This review covers an antibody Fv, made of a heavy chain (VH) and a light chain (VL), designed against a DUF6504 domain-containing protein from Bacillota. No laboratory measurements were made: every structure, contact and binding outcome here is a computational prediction.

Target sequence: MSRILNRPVDVTTGPDGRPAAFRFAGGRERVCAVLDTWMETGRWWEQEPELIAYRVETESGGVFELNFIPREQRWLLYKAYD
Starting design: VH: DVQLQESGPSLVKPSQTLSLTCSVTGDSVSRGLWSWIRKFPGNRLEYMGYVDHDGDIGYNPSLKSRISITRDTSKNQYYLDLNSVTTEDTATYYCANLIYFYWGQGTLVTVSA VL: DIVLTQSPATLSVTPGNSVSLSCRASQSVEENLHWYQQKSHESPRLLIKYAKDLSSGIPSRFSGSGSGTDFTLSINSVETEDFGMYFCQQSYDENYTFGGGTKLEIK

A model of the two together, with the target as the first chain:
Amino acid sequence: MSRILNRPVDVTTGPDGRPAAFRFAGGRERVCAVLDTWMETGRWWEQEPELIAYRVETESGGVFELNFIPREQRWLLYKAYD
Amino acid sequence: DVQLQESGPSLVKPSQTLSLTCSVTGDSVSRGLWSWIRKFPGNRLEYMGYVDHDGDIGYNPSLKSRISITRDTSKNQYYLDLNSVTTEDTATYYCANLIYFYWGQGTLVTVSA
Amino acid sequence: DIVLTQSPATLSVTPGNSVSLSCRASQSVEENLHWYQQKSHESPRLLIKYAKDLSSGIPSRFSGSGSGTDFTLSINSVETEDFGMYFCQQSYDENYTFGGGTKLEIK
């Protein structure tokens, strides 16, 4: 089962810009794997996607989707599985 | 750039199923969050539910399993079915993408004997 | 369900004056509160997202503030095209809800 959250979230990124940690349910979630990533078409004249999505697994065993919106420099915790 | 357009009957009889189509251009229904919202006479807005990029669905509990939202990625459309309608289901129905806040023009559906 | 209560129901204003519209949530929605304008026979138009972020193409006389349960939409120096209905909407819970609206009308 999953829940749509789509809430602003602070994300700690690794050297490659991929998500490494974020907060959920009052605790810190540490990413242990990026299971999938994709981009949605953005403003091609600005050479930026509208968002970059990451499906991640955390050390606690959770699966989440995080969206990064480059134009806004904003991370959203989009979806929690389970 | 992105356009959403509702289509379907404007008049439905009580007890029948209300069926609407949202046709999307400029974006793919295989991505994002695709919703139905309705506005009753008197300007009350009600969120009805969604289908998202994984095909997951969520419905407003007030619609008590009367609702079904589906999509067809090959036609770039998604759909609303609302079963067992009554006159209280008379409203303007909107499709919307709530990641990017795109709304269709809305279609008035009247439920009347 | 998260109830959004908008006040006042109707707000009469002379063009050029400034106004504030209130939206109160029955529980915290953090910053997951959005403001729309809707004129007769039109679709809702997003003004403010996530409490205070001005949507693209919206005039800077619109601004949003608040977090948690109490939110305000401010319109500095109201113009004649601003008259119409205003709705707040929460996206904190996936069962999204809308406020009952505030009608902004000419005094």

Residues were numbered sequentially along each chain. Binder residues carry a VH or VL label; the others belong to the target.

In the starting model, VH lay along target strands and met several charged residues. In CDR-H2, D52, D54 and D56 formed salt bridges with K79, and D54 also paired with R55, while H53 sat against W38 and Y78 and hydrogen-bonded to E65. In CDR-H3, Y100 hydrogen-bonded to E40. VL covered the loop around N6, R7 and P8: Y50 lay against P8 and L76, Y92 met R7, and D53 and K49 formed salt bridges with R74 and E72. Some acidic pairs sat uncomfortably close, notably VH D27 with E50 and VH D54 with E65.

## Trial 1: VL Y50F

After the VL Y50F substitution in CDR-L2, the binder was predicted to hold on to the target more tightly than the starting design did. F50 kept its partner's place against P8 and L76. Y50 had shown no hydrogen bond in this model, so losing its hydroxyl may have cost little beside two nonpolar side chains. Elsewhere, VH L33 now met Y78 and VL N32 hydrogen-bonded to the backbone of N6. F50 was carried forward.

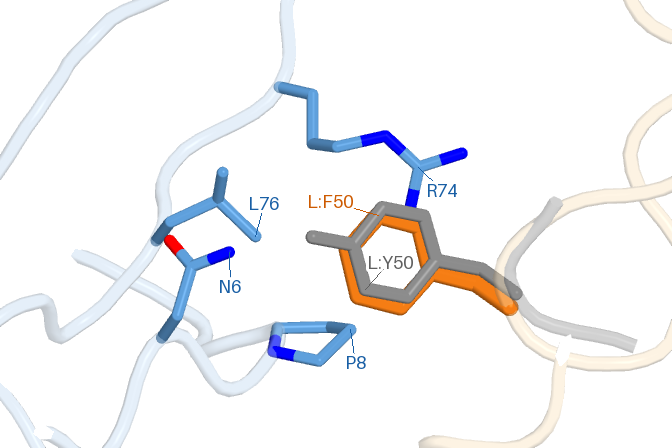
VL Y50F beside target residues N6, P8, R74 and L76, with the old side chain gray, the new one orange and the target's residues blue. In every panel, a dashed line is a polar contact in that particular model; a bond that most other predictions lack is treated as absent in the text.

## Trial 2: VL Y96R

Taken on its own, VL Y96R in CDR-L3 appeared binding-neutral in the predictions. Y96 had only grazed I4, and R96 made similarly light contact with I4 and L5. VH D52 gained a hydrogen bond to Y78, but the contacts gained elsewhere in the previous trial disappeared. A residue this loosely engaged probably had little to lose. The best design so far kept Y96.

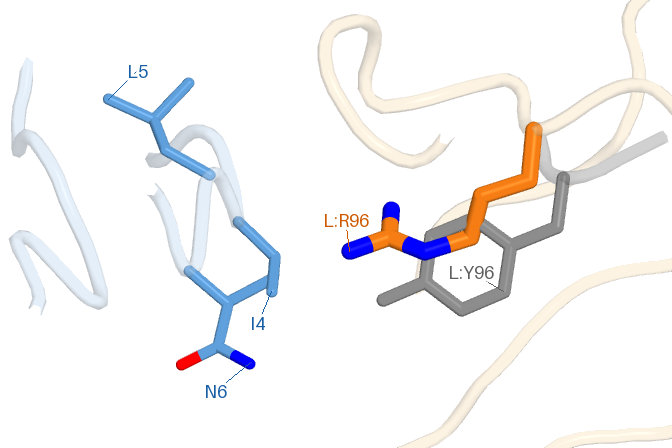
VL Y96R near target residues I4, L5 and N6.

## Trial 3: VL F50E

Predicted binding after VL F50E was greatly reduced, tentatively. F50 had rested on P8 and L76; with E50, the model no longer placed the side chain reliably, so its new contacts could not be read. The likely problem was a negative charge where the target offered nonpolar surface, even with R74 nearby. F50 stayed.

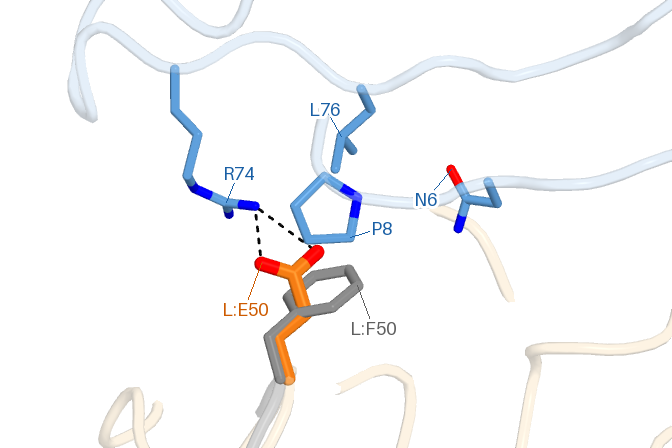
VL F50E near target residues N6, P8, R74 and L76.

## Trial 4: VH I99L with VL N32S, S91D and Y96R

With these four substitutions together, the binder was predicted to hold on more tightly than the best design so far. In CDR-H3, I99 had touched N6 and Y78; L99 touched L51 and Y78. In CDR-L1, S32 kept the hydrogen bond to the backbone of N6 but lost N32's contact with R7. In CDR-L3, S91 had only brushed L5, whereas D91 bonded to N6 through both side chain and backbone. R96 now hydrogen-bonded to the backbones of I4 and L5. D91's new polar contacts may have helped, but no variant separated the four. All were carried forward.

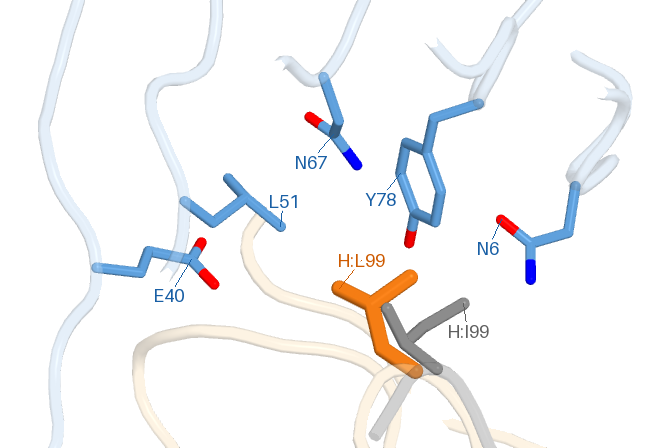
VH I99L near target residues N6, E40, L51, N67 and Y78.

## Trial 5: VL Y92R

Taken on its own, VL Y92R in CDR-L3 appeared to disfavor binding strongly in the predictions. Y92 had lain against R7 and bonded to it through its own backbone. R92 kept both contacts but brought a second positive charge up to R7, and repulsion between them is the likely reason for the loss. Several neighboring contacts with N6 also vanished. Y92 was retained.

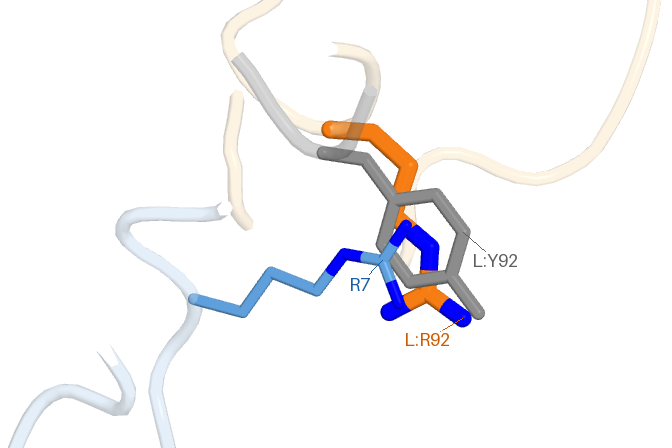
VL Y92R facing target residue R7.

## Trial 6: VL F50M

Predicted binding after VL F50M was roughly unchanged, tentatively. F50 had touched N6, P8, R74 and L76, while M50 kept only P8 and R74. VH D52 and VL E94 gained contacts with I4 and R3, but VH R31 lost E40 and VL R96 lost the backbone of L5. Methionine is also nonpolar, which may be why it was tolerated. F50 remained in the best design so far.

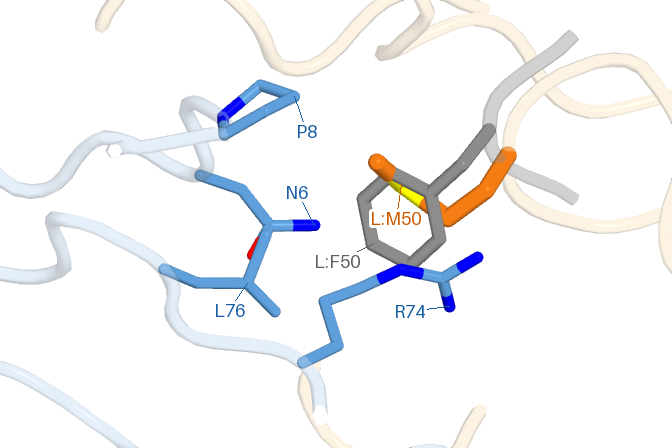
VL F50M near target residues N6, P8, R74 and L76.

## Trial 7: VH D56T and Y100N with VL D91S

With these three substitutions, the binder was predicted to hold on more loosely than the best design so far. In CDR-H2, D56 had hydrogen-bonded to S2 and formed a salt bridge with K79; T56 kept only a hydrogen bond to K79. In CDR-H3, Y100 had lain against L51, but N100 held no lasting contact. In CDR-L3, S91 gave up D91's bonds to N6. Losing a charge pair and an aromatic contact plausibly hurt, though the shares could not be separated. None was carried forward.

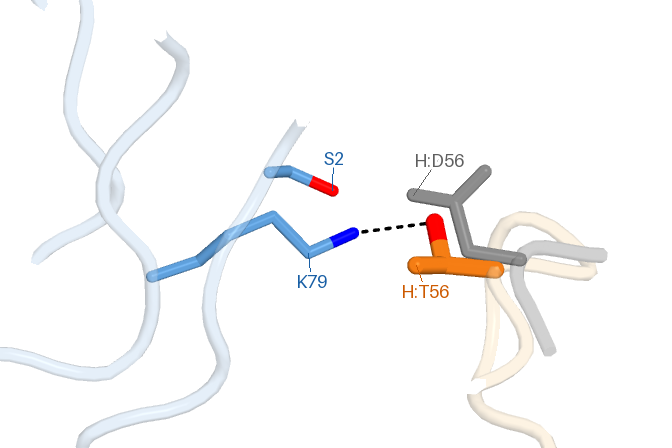
VH D56T near target residues S2 and K79.

## Trial 8: VH Y102R

Taken on its own, VH Y102R in CDR-H3 appeared binding-neutral in the predictions. Y102 had made only slight contact with E50. R102 instead came near R43, another positive charge, yet no penalty showed. The contacts did not explain why; the position may simply have mattered little. Y102 stayed.

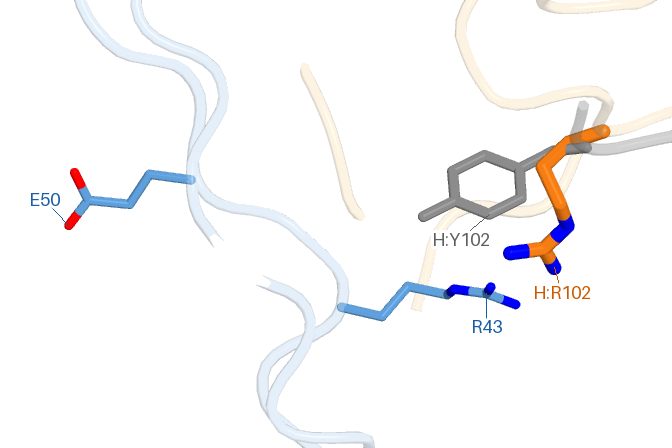
VH Y102R near target residues R43 and E50.

## Trial 9: VL F50W

Predicted binding after VL F50W was reduced, tentatively. W50 still rested on P8, R74 and L76, losing only F50's contact with N6. That loss was not a sufficient explanation, since M50 had also lost N6 without a predicted penalty. The larger ring may have fitted less well. F50 stayed.

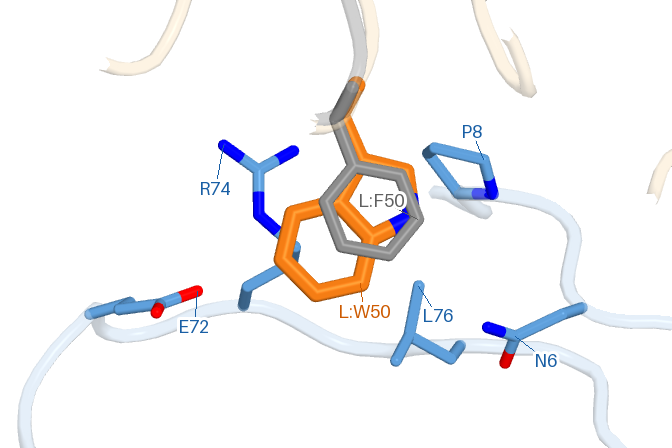
VL F50W near target residues N6, P8, E72, R74 and L76.

## Trial 10: VH R31H and W34R with VL F50Y

With these three substitutions, the binder was predicted to hold on more tightly than the best design so far. In CDR-H1, H31 kept R31's contact with E40, and neither W34 nor R34 held a lasting contact. In CDR-L2, Y50 kept P8, R74 and L76 and added a hydrogen bond to N6. VH D52 lost its hydrogen bond to Y78. The tyrosine's new polar contact may have contributed, but the gain belonged to the group. All three were carried forward, returning VL position 50 to its starting residue.

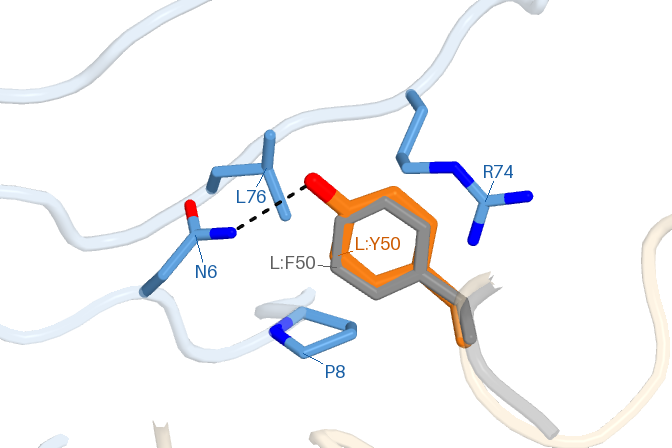
VL F50Y near target residues N6, P8, R74 and L76.

## Trial 11: VH D52P with VL D91T and D93N

Taken together, these three substitutions appeared to disfavor binding strongly in the predictions. In CDR-H2, P52 lost D52's salt bridge with K79. In CDR-L3, T91 barely met N6, and N93 lost D93's salt bridge with R7. The whole pose shifted, and VH H53 lost W38, E65 and Y78. Removing two charge pairs probably weakened the interface, but no single substitution could be blamed. None was kept.

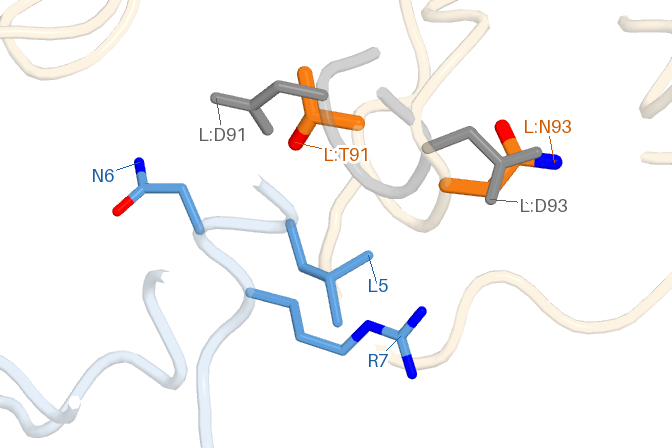
VL D91T and D93N near target residues L5, N6 and R7.

## Trial 12: VL E31S

Predicted binding after VL E31S was roughly unchanged, tentatively. This CDR-L1 residue lay at the edge of the interface, and both E31 and S31 only skimmed P8. With so little contact in either form, a neutral result was unsurprising. E31 stayed.

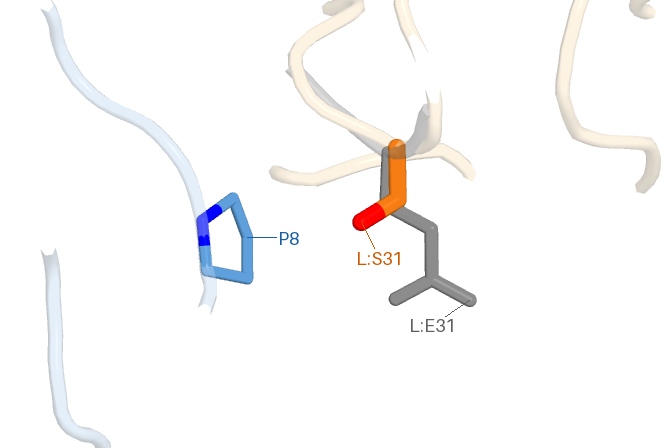
VL E31S near target residue P8.

## Trial 13: VH D27L and D52Y with VL D91T

With these three substitutions, the binder was predicted to hold on far more loosely than the best design so far. In CDR-H1, D27 had only grazed T41, and L27 held nothing steadily. In CDR-H2, Y52 gained I4, E65 and Y78 but lost D52's salt bridge with K79. T91 kept a hydrogen bond to N6, though less than D91 had offered. VH D54 also lost its salt bridge with R55. The missing charge pairs may have outweighed Y52's new contacts, but the effects remained entangled. None was kept.

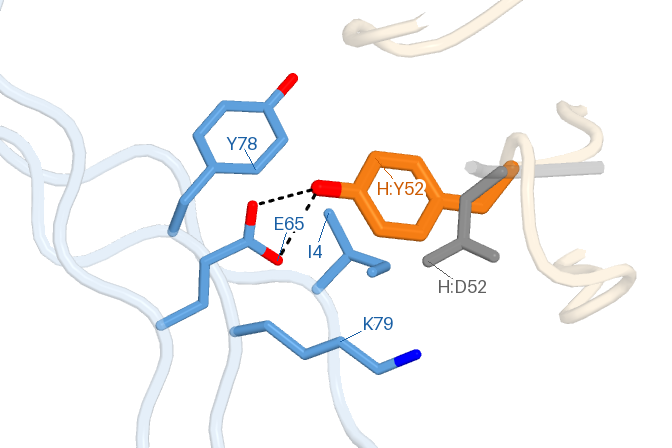
VH D52Y near target residues I4, E65, Y78 and K79.

## Trial 14: VH L33G

Taken on its own, VH L33G in CDR-H1 appeared to favor binding in the predictions. L33 had rested on I4, whereas G33 made only faint contact with Y78. Around it, VH D52 regained its hydrogen bond to Y78, and VL E94 gained contact with R3 and a backbone pairing with I4, while VH H53 lost Y78. The smaller residue may have let its neighbors settle better. G33 was carried forward.

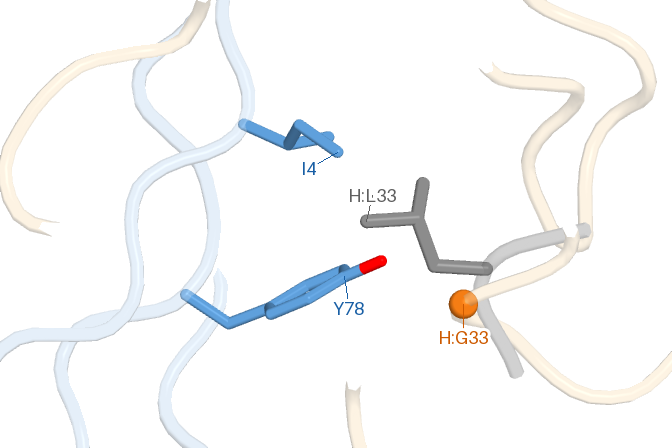
VH L33G near target residues I4 and Y78.

## Trial 15: VH G33V and H53F with VL S32Y and Y50A

Predicted binding after these four substitutions was greatly reduced, tentatively. Before them, H53 had met W38 and hydrogen-bonded to E65, S32 had bonded to the backbone of N6, and Y50 had held N6, P8, R74 and L76. The model could not settle any of the four new side chains, so contacts could not explain the result. F53 and A50 could not form the side-chain hydrogen bonds of H53 and Y50, which may have contributed. None was kept.

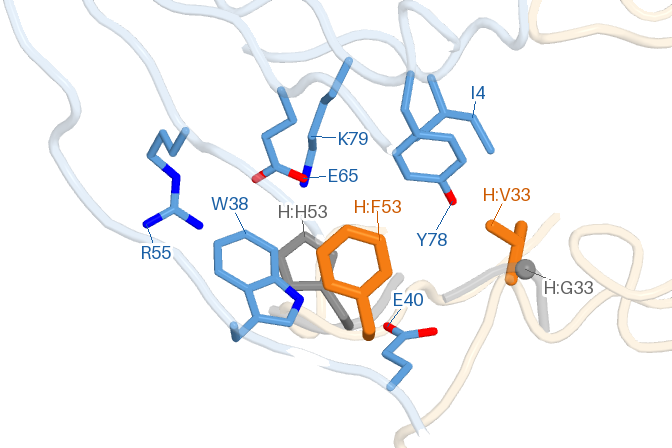
VH H53F and G33V, laid onto the earlier design's pose, near target residues I4, W38, E40, R55, E65, Y78 and K79.

## The final design

The best design overall was the one that gained VH L33G. It differed from the start by VH R31H, L33G, W34R and I99L, and by VL N32S, S91D and Y96R. Its predicted binding was far better than the starting design's, with a confidently modelled interface.

Final design: VH: DVQLQESGPSLVKPSQTLSLTCSVTGDSVSHGGRSWIRKFPGNRLEYMGYVDHDGDIGYNPSLKSRISITRDTSKNQYYLDLNSVTTEDTATYYCANLLYFYWGQGTLVTVSA VL: DIVLTQSPATLSVTPGNSVSLSCRASQSVEESLHWYQQKSHESPRLLIKYAKDLSSGIPSRFSGSGSGTDFTLSINSVETEDFGMYFCQQDYDENRTFGGGTKLEIK

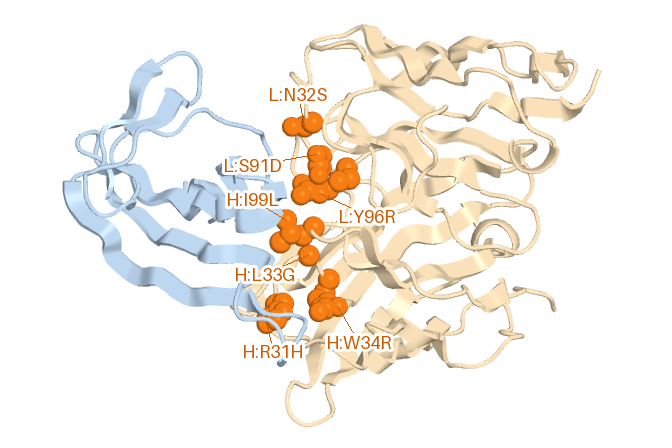
The whole final complex, with the target pale blue, the binder pale orange, and side chains that differ from the start shown as orange spheres.

## What this target wants from a binder

The predictions favored acidic VH side chains facing the target's basic patch: D52 and D56 toward K79, and D54 toward R55. Both designs that replaced D52 fell far behind, though always with other changes; D54 was never tested. H53, against W38 and E65, and Y100, reaching E40 and L51, also looked worth keeping, on similarly shared evidence. At VH position 33, small glycine was favored over leucine.

On VL, position 50 favored a mid-sized aromatic against P8, R74 and L76. Phenylalanine and tyrosine both featured in improved designs, methionine was neutral, tryptophan was worse and glutamate far worse. Position 92 favored uncharged tyrosine, and a positive charge beside R7 was best avoided. D91 toward N6 and D93 toward R7 appeared useful, but neither was tested alone. VH Y102 and VL E31 each tolerated the one change tried, making them freer places to vary than the charged and aromatic core.